User: The target is an Lrp/AsnC family transcriptional regulator from Salipiger sp., possibly just one domain of it, and the binder is an 88-residue helical minibinder.

Target sequence: MTTCVFVQIRCKPGTTYRVAEEIALKEIHSELYSTSGEWDLLVKLYVPDGADIGHYINEQLLDVTGMERSLTTLTFKAF

Starting binder sequence: ESLLDRLLRAVRENDLEELSRLAEEQLAKIVRRYAEQGLGDEIGRAVERFERAFMRVVERAGSFSPEEVRSLFREVRRIREDIVAAHQ

In silico complex, binder last:
């Protein structure tokens, strides 16, 4: 069973739409939103069973420019 | 160099052949990744989302004629169908 993960991204000023376009073109997400508050984007994605979650996320985002920080949140159970 | 950087360069250069090649390269990667991860049921939605994202960038950043945009869209759709069929 794949693991659902959320990644919140803070983008450099003026880069949010570019970052969103890069993620959309990679098609690694099931949902992608811009958000208010400290973070600029919220990415929902699934990590395949057996994959190293941290490595998988890093590989997918390695070449995306414009990101300042990211925060990955694992989920355990959907209600 | 990211896919978006390559795409924007091809748009600036009005290089429709390169745009088609970029779409094919990425579609193949997407389908292979979803299939390898056991997400075969999601391939259709994923390639459709990519196609929309790809064409949005071409349309907003390019100065192509409506005919050229329609032609590119049809070519990308055909490539998508071929790649999906090859993975079934």
């Amino acid at each position: 069973m794949t693991t659902c993960v959320f990644v919140q991204i803070r983008c450099k000023p003026g880069t949010t739409y570019r970052v969103a376009e890069e993620i959309a073109l990679k098609e690694i997400h099931s949902e992608l939103y811009s958000t208010s508050g400290e973070w600029d984007l919220l990415v929902k994605l699934y990590v395949p069973d057996g994959a190293d979650i941290g490595h998988y996320i890093n590989e997918q985002l390695l070449d995306v420019t414009g990101m300042e920080r990211s925060l990955t949140t694992l989920t355990f159970k959907a209600f | 160099e990211s896919l978006l950087d390559r795409l924007l360069r091809a748009v600036r250069e009005n290089d429709l052949e390169e745009l088609s090649r970029l779409a094919e390269e990425q579609l193949a990667k997407i389908v292979r990744r979803y299939a390898e991860q056991g997400l075969g049921d999601e391939i259709g939605r994923a390639v459709e989302r990519f196609e929309r994202a790809f064409m949005r960038v071409v349309e907003r950043a390019g100065s192509f004629s409506p005919e050229e945009v329609r032609s590119l869209f049809r070519e990308v759709r055909r490539i998508r169908e071929d790649i999906v069929a090859a993975h079934q």

Where is the site?

Model: It covers the target's helical residues Arg18, Glu21, Glu22, Ala24, Leu25 and Lys26, the following loop from Glu27 to His29, and Ser30 on a strand. Thr2, Leu45 through Pro48, Tyr56, Gln60 and Asp63 complete it. All structures and effects on binding here come from prediction, so they are plausible estimates rather than measurements.

User: With the starting binder as the baseline, what does Leu3→Gln do?

Model: The variant ranks lower. Leu3, on the first helix, just grazes target Leu25, and glutamine makes only glancing contacts with target Glu22, Leu25, Lys26 and Asp63. A polar amide probably suits this spot beside a leucine less well.

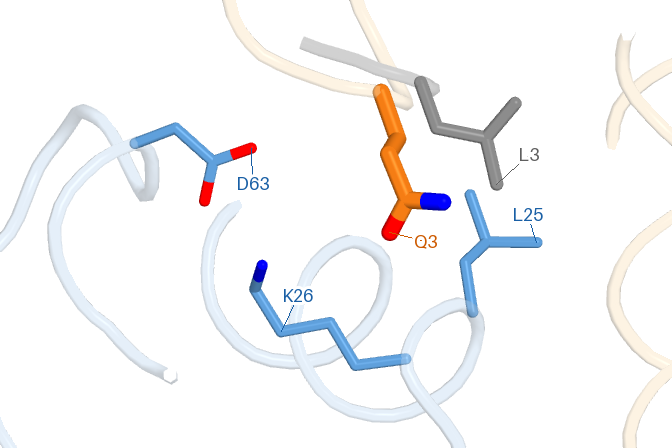
Leu3→Gln near target Leu25, Lys26 and Asp63, with the old side chain gray, the new one orange and target residues blue. Each close-up shows one of several predicted models, with close polar atoms joined by dashes; the text follows the consensus of the predictions, so the two can differ.

User: What about Glu18→Arg/Gly44→Pro?

Model: The pair is predicted to be neutral. Neither position, on the second and third helices respectively, holds a steady target contact before or after. Binder Gln26 gains a hydrogen bond to the target's Lys26 backbone, with no evident benefit.

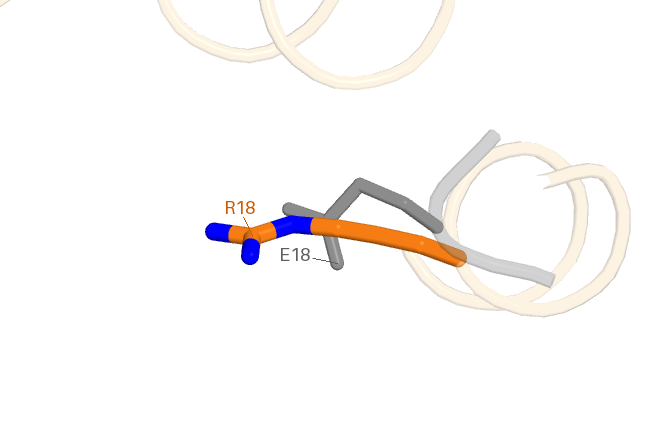
Glu18→Arg, with no target residue close enough to draw.

User: And Ala46→Glu?

Model: It is predicted to destabilize the complex severely. Ala46, on the third helix, rests against target Glu27, and the variant has no reliable docked arrangement. A larger, negative side chain would plausibly crowd and repel that glutamate.

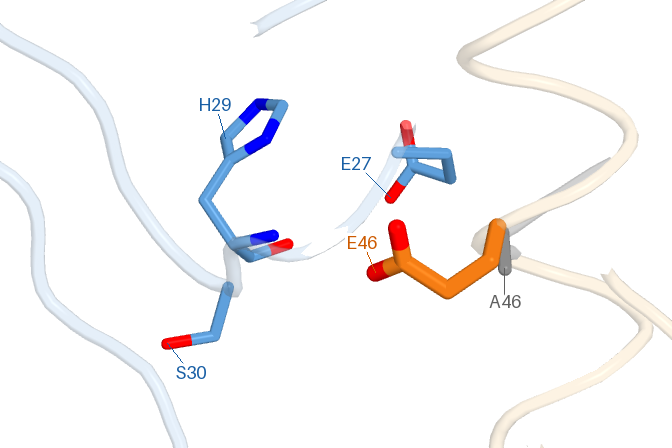
Ala46→Glu laid onto the baseline pose, near target Glu27, His29 and Ser30.

User: How does Arg33→Leu/Phe50→Tyr fare?

Model: It ranks far lower, and its placement on the target is uncertain. Arg33, on the second helix, hydrogen-bonds to the backbone of target Lys26 and Glu27 and lies against Ile28. Leucine cannot supply those bonds. Tyrosine adds a hydroxyl where Phe50, on the third helix, meets target Leu25. Either change could be responsible.

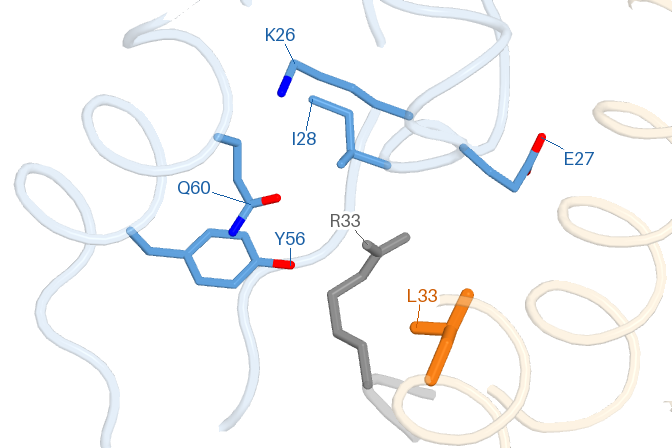
Arg33→Leu laid onto the baseline pose, near target Lys26, Glu27, Ile28, Tyr56 and Gln60.

User: What happens with Tyr34→Arg?

Model: Predicted affinity is higher, and this becomes the baseline. Tyr34, on the second helix, hydrogen-bonds to the backbone of target Glu27. Arginine keeps that bond, reaches the His29 backbone too and forms a salt bridge with Glu27. A positive hydrogen-bond donor seems well matched to this loop, even though binder Arg33 loses its packing on target Ile28.

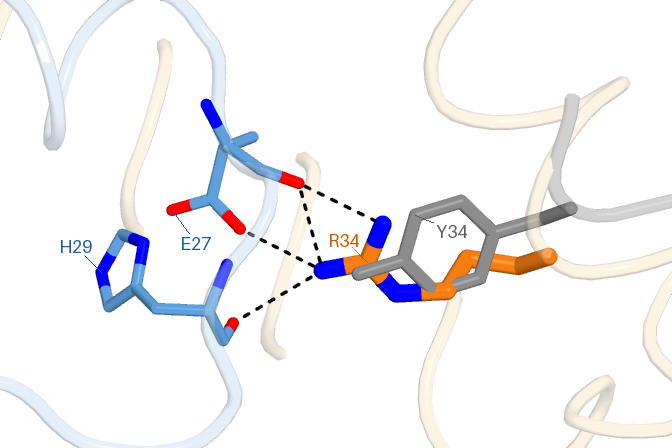
Tyr34→Arg beside target Glu27 and His29.

User: What does Phe50→Ala do?

Model: It gives a poorer predicted binder. The phenylalanine ring lies against target Leu25, whereas alanine touches Glu27 instead. New hydrogen bonds from binder Ser2 and the Leu4 backbone to target Arg18 and Glu22, respectively, apparently do not make up for the lost hydrophobic contact.

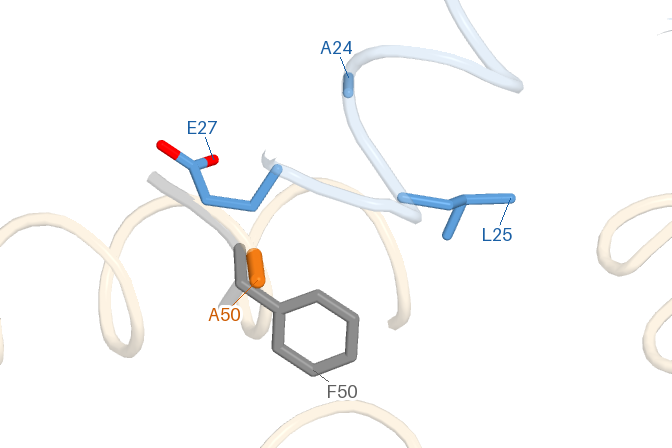
Phe50→Ala near target Ala24, Leu25 and Glu27.

User: And Leu27→Gln?

Model: It is predicted to be strongly deleterious, with no dependable binding pose. Binder Leu27 has no steady target contact, so the interface does not explain this. The leucine may help hold the second helix within the bundle, a role a polar residue fills poorly.

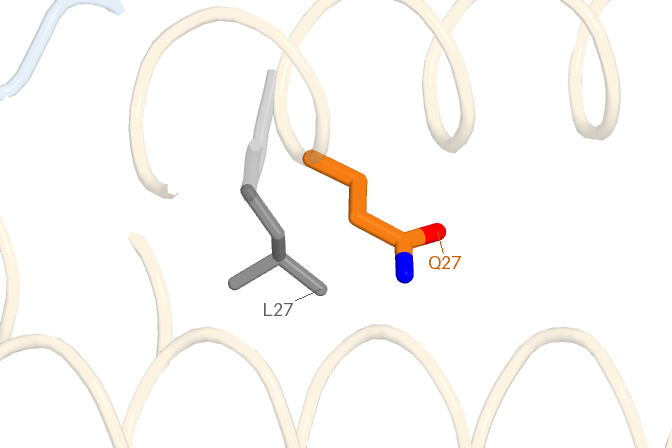
Leu27→Gln laid onto the baseline pose, with no target residue close enough to draw.

User: How about Gln37→Leu/Phe73→Arg?

Model: The pair is predicted to stabilize the complex and is carried forward. Gln37, on the second helix, touches target Pro48 and hydrogen-bonds to Tyr56. Leucine gives up the bond and nestles against Thr2 and Pro48. Position 73, on the fourth helix, stays off the target. Binder Glu42 and Arg45 also gain contacts with target Ser30, and Arg49 with His29. Leucine's nonpolar packing is a plausible cause, but this variant cannot separate the mutations.

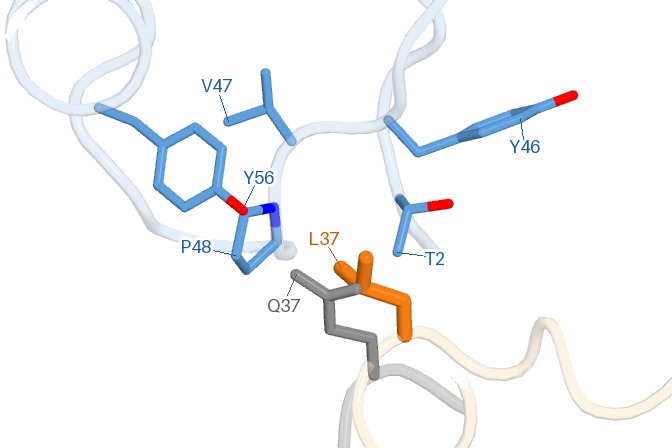
Gln37→Leu among target Thr2, Tyr46, Val47, Pro48 and Tyr56.

User: What about Phe54→Leu?

Model: It ranks about level with the baseline, which stays. Both side chains only brush target Leu25 from the third helix, so either hydrophobic residue seems adequate.

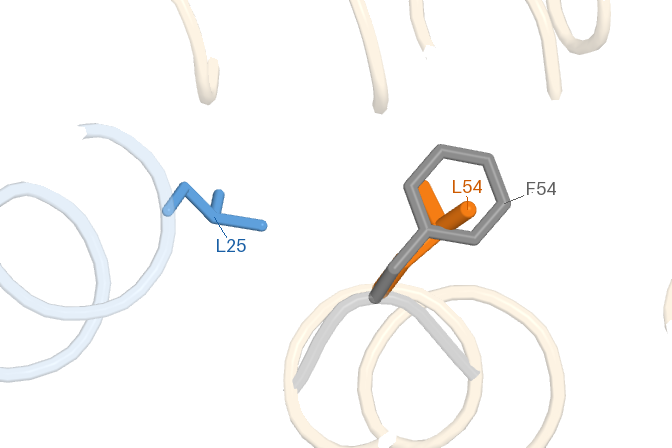
Phe54→Leu near target Leu25.

User: And Glu1→His/Arg45→His/Arg49→Leu?

Model: Predicted affinity is much lower, and no trustworthy pose emerges. Binder Glu1 hardly reaches target Asp63, but both arginines engage the target from the third helix. Arg45 bonds to the Ser30 backbone, while Arg49 forms a salt bridge with Glu27 and hydrogen bonds with His29 and Ser30. Leucine can make none of those polar contacts, making it a likely but unproven culprit.

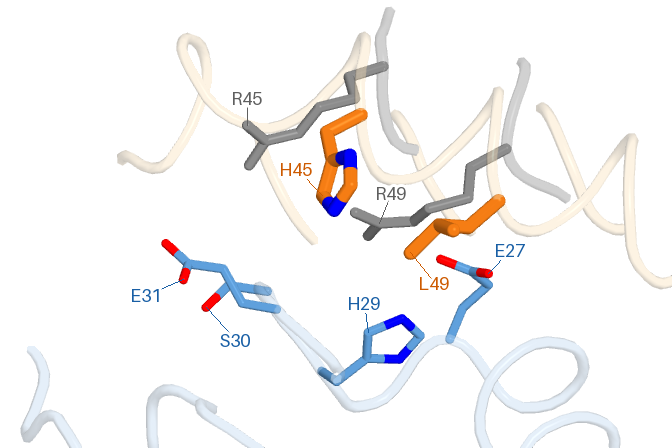
Arg49→Leu and Arg45→His near target Glu27, His29, Ser30 and Glu31.

User: What comes of Val47→Leu/Glu48→Arg/Glu75→Arg?

Model: This is a better predicted binder and becomes the baseline. None of these positions, on the third and fourth helices, steadily touches the target before or after, though binder Arg33 gains a hydrogen bond to the target's Tyr46 backbone. Altered bundle packing or a more positive charge facing an acidic site might help, but the contacts do not single out a mutation.

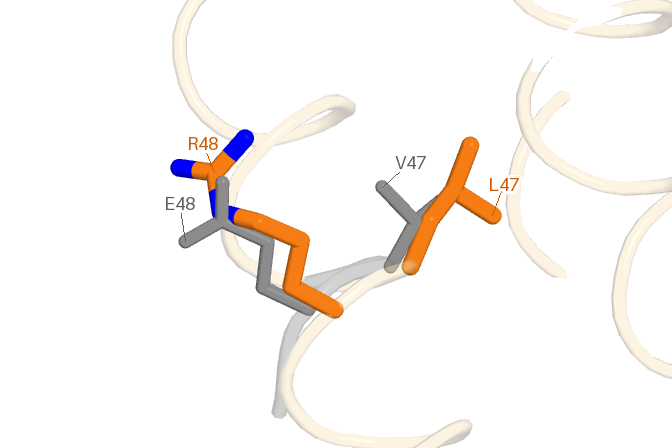
Val47→Leu and Glu48→Arg, with no target residue close enough to draw.

User: How does Leu3→Trp/Leu37→Met/Arg60→Ala do?

Model: It ranks far lower. Tryptophan still meets target Leu25, and methionine keeps the contacts Leu37 now has with target Thr2, Tyr46 and Pro48, adding Val47. Alanine removes Arg60's salt bridge with target Glu21, while binder Ser2 and Arg33 lose their hold on target Glu22 and Ile28. The missing bridge may matter, but it is not tested alone.

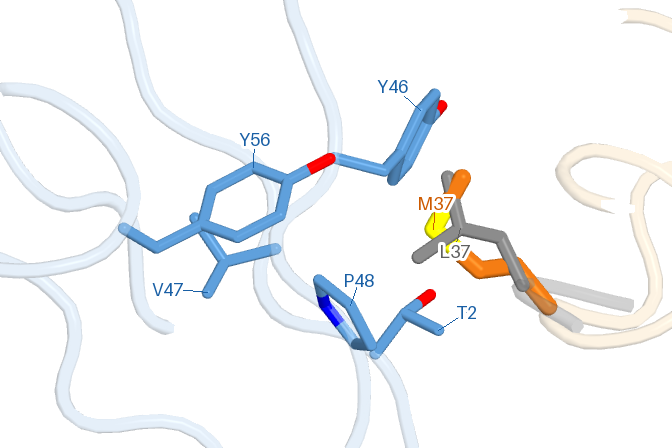
Leu37→Met among target Thr2, Tyr46, Val47, Pro48 and Tyr56.

User: And Leu4→Phe/Glu42→Tyr?

Model: The combination is predicted to be deleterious. Like leucine, phenylalanine sits against target Arg18, Glu22 and Leu25, but neighboring binder Leu7 loses contact with Leu25. Tyrosine drops the hydrogen bond and packing that Glu42 has with target Ser30. Extra bulk on the first helix or the lost polar contact could each contribute.

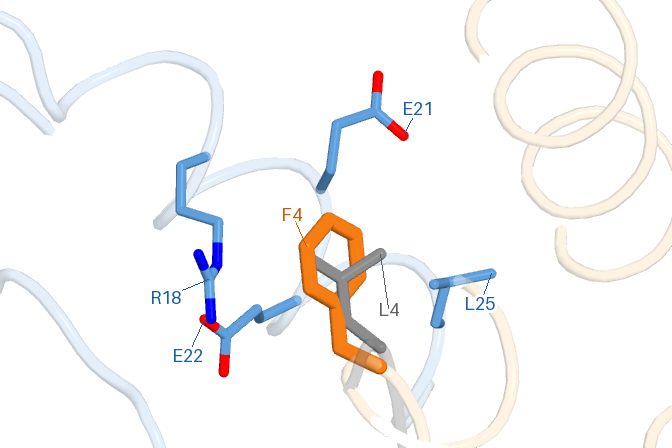
Leu4→Phe near target Arg18, Glu21, Glu22 and Leu25.

User: What about Asp5→Leu/Leu37→Ile/Leu39→Phe?

Model: Predicted affinity is lower. Replacing Asp5 removes a salt bridge with target Arg18. Isoleucine keeps target Thr2 and Pro48 but misses Tyr46, which loop position 39 touches as either leucine or phenylalanine. Binder Arg33 also trades its hydrogen bonds to target Ile28, Tyr46 and Tyr56 for one to the Lys26 backbone. These effects cannot be separated here.

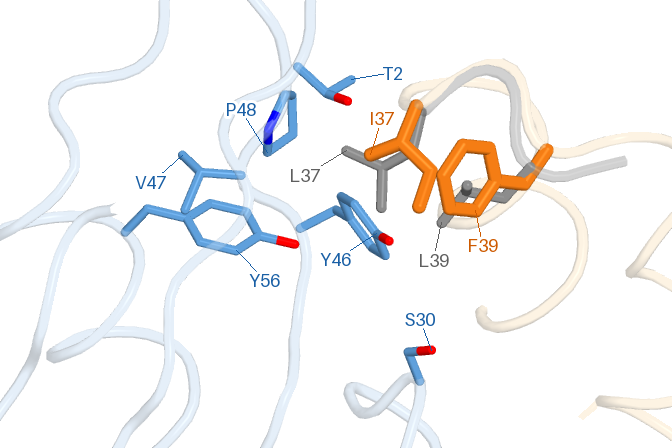
Leu37→Ile and Leu39→Phe near target Thr2, Ser30, Tyr46, Val47, Pro48 and Tyr56.

User: What does Leu37→Gln do by itself?

Model: Restoring the original residue is predicted to destabilize the complex. Glutamine bonds to the target's Tyr46 backbone but gives up leucine's packing on Thr2, Tyr46 and Pro48, and binder Arg33 shifts back to the backbone of target Lys26 and Glu27. This isolates position 37 and suggests that leucine contributes to the earlier gain from Gln37→Leu/Phe73→Arg.

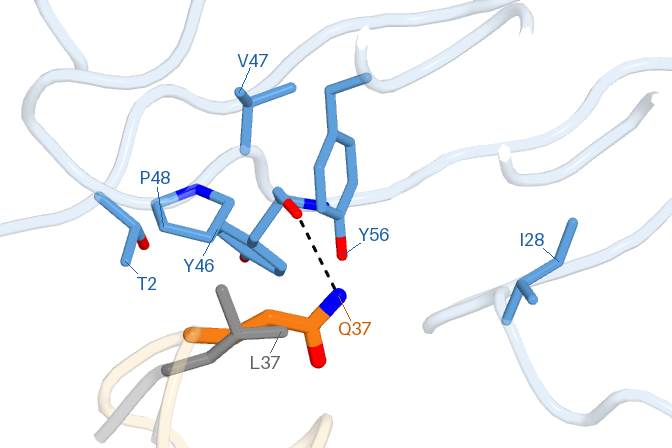
Leu37→Gln among target Thr2, Ile28, Tyr46, Val47, Pro48 and Tyr56.

User: And Leu39→Ala?

Model: It is predicted to be neutral, so the baseline stays. Alanine loses the contact with target Tyr46, which therefore looks dispensable. Binder Arg33 shifts just as it does with Leu37→Gln, suggesting that lost packing at 37, rather than this shift, explains that variant's decline.

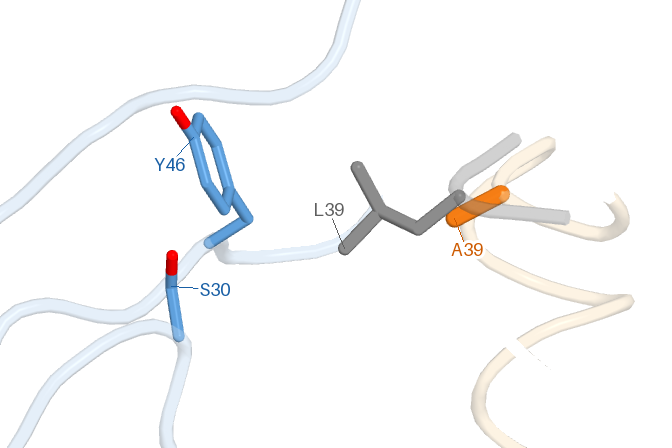
Leu39→Ala near target Ser30 and Tyr46.

User: How about Arg33→Ala/Leu37→Gln/Phe50→Ser?

Model: It is a much poorer predicted binder. Alanine abandons Arg33's contacts with target Ile28, Tyr46 and Tyr56. Glutamine reaches Tyr46, Pro48 and Tyr56 but loses Thr2, and serine touches Glu27 instead of Leu25. Glutamine at 37 and a small residue at 50 each rank lower alone, so Arg33's share is unclear.

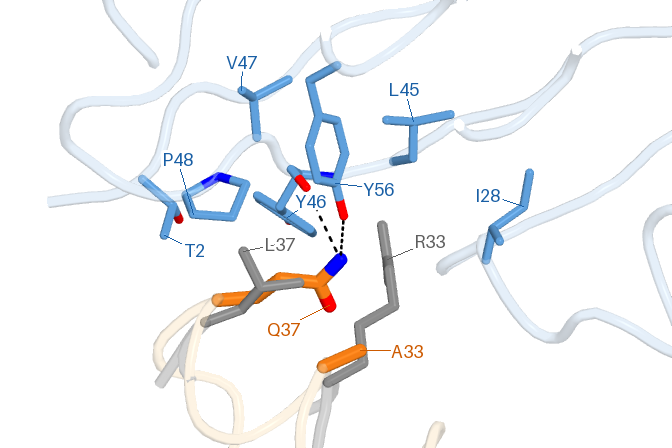
Leu37→Gln and Arg33→Ala near target Thr2, Ile28, Leu45, Tyr46, Val47, Pro48 and Tyr56.

User: What happens with Arg49→Lys/Val57→Tyr?

Model: The pair is predicted to destabilize the complex greatly. Lysine keeps the salt bridge with target Glu27 and the bond to the Ser30 backbone, but loses all contact with His29. Tyrosine retains Val57's contact with target Glu21 and adds Leu25, while the binder's N-terminal contacts shift toward target Asp63. Arginine's broad guanidinium group may offer more than charge, though the bulky tyrosine could also be at fault.

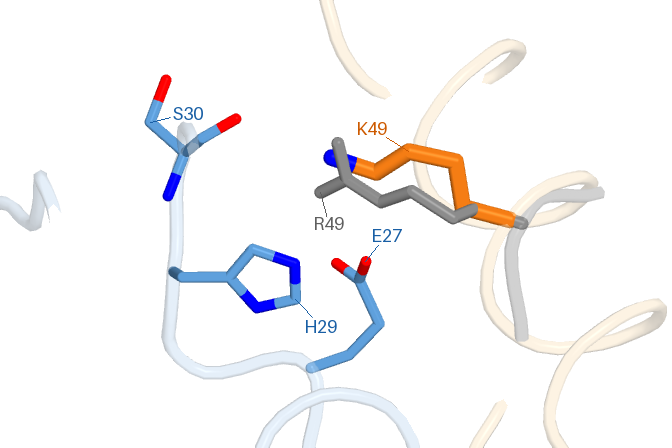
Arg49→Lys near target Glu27, His29 and Ser30.

User: And Arg33→Met/Arg49→Tyr/Phe54→Pro?

Model: It ranks far lower and cannot be placed on the target with confidence. It removes two arginines that bond around the target's Glu27 loop. Proline also replaces a residue that only skims target Leu25, and may distort the third helix. Any of these could account for the drop.

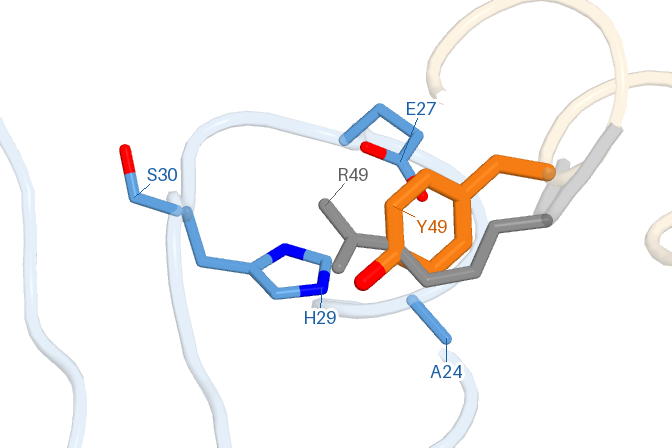
Arg49→Tyr laid onto the baseline pose, near target Ala24, Glu27, His29 and Ser30.

User: Which design is best overall?

Model: The one carrying Tyr34→Arg/Gln37→Leu/Val47→Leu/Glu48→Arg/Phe73→Arg/Glu75→Arg. It ranks far higher than the start, and its interface is predicted with confidence.

Final binder sequence: ESLLDRLLRAVRENDLEELSRLAEEQLAKIVRRRAELGLGDEIGRALRRFERAFMRVVERAGSFSPEEVRSLRRRVRRIREDIVAAHQ

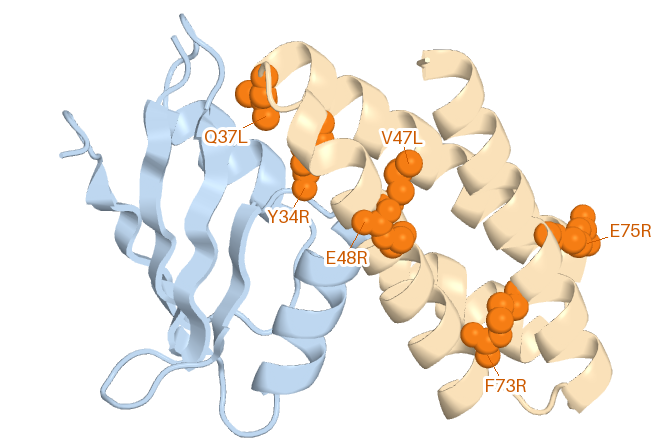
The final complex, with the target pale blue, the binder pale orange and side chains that differ from the start as orange spheres.

User: What does this target want from a binder?

Model: The predictions favor positive hydrogen-bond donors around target Glu27 through Ser30. Arginine at binder position 34 has direct support. Arg33 and Arg49 also look central, although they are only replaced alongside other mutations.

They also favor nonpolar packing on two patches: binder Phe50, Leu3, Leu4 and Leu7 against target Leu25, and binder Leu37 against target Thr2, Tyr46 and Pro48. At the edges, binder Asp5, Arg60 and Glu42 pair with target Arg18, Glu21 and Ser30, respectively, and seem worth keeping, on less direct evidence. Position 39 tolerates alanine, and 54 tolerates leucine.

The predictions disfavor glutamate at binder position 46, a small residue at 50, and glutamine at 3, at 37, or at 27, which may support the fold without touching the target.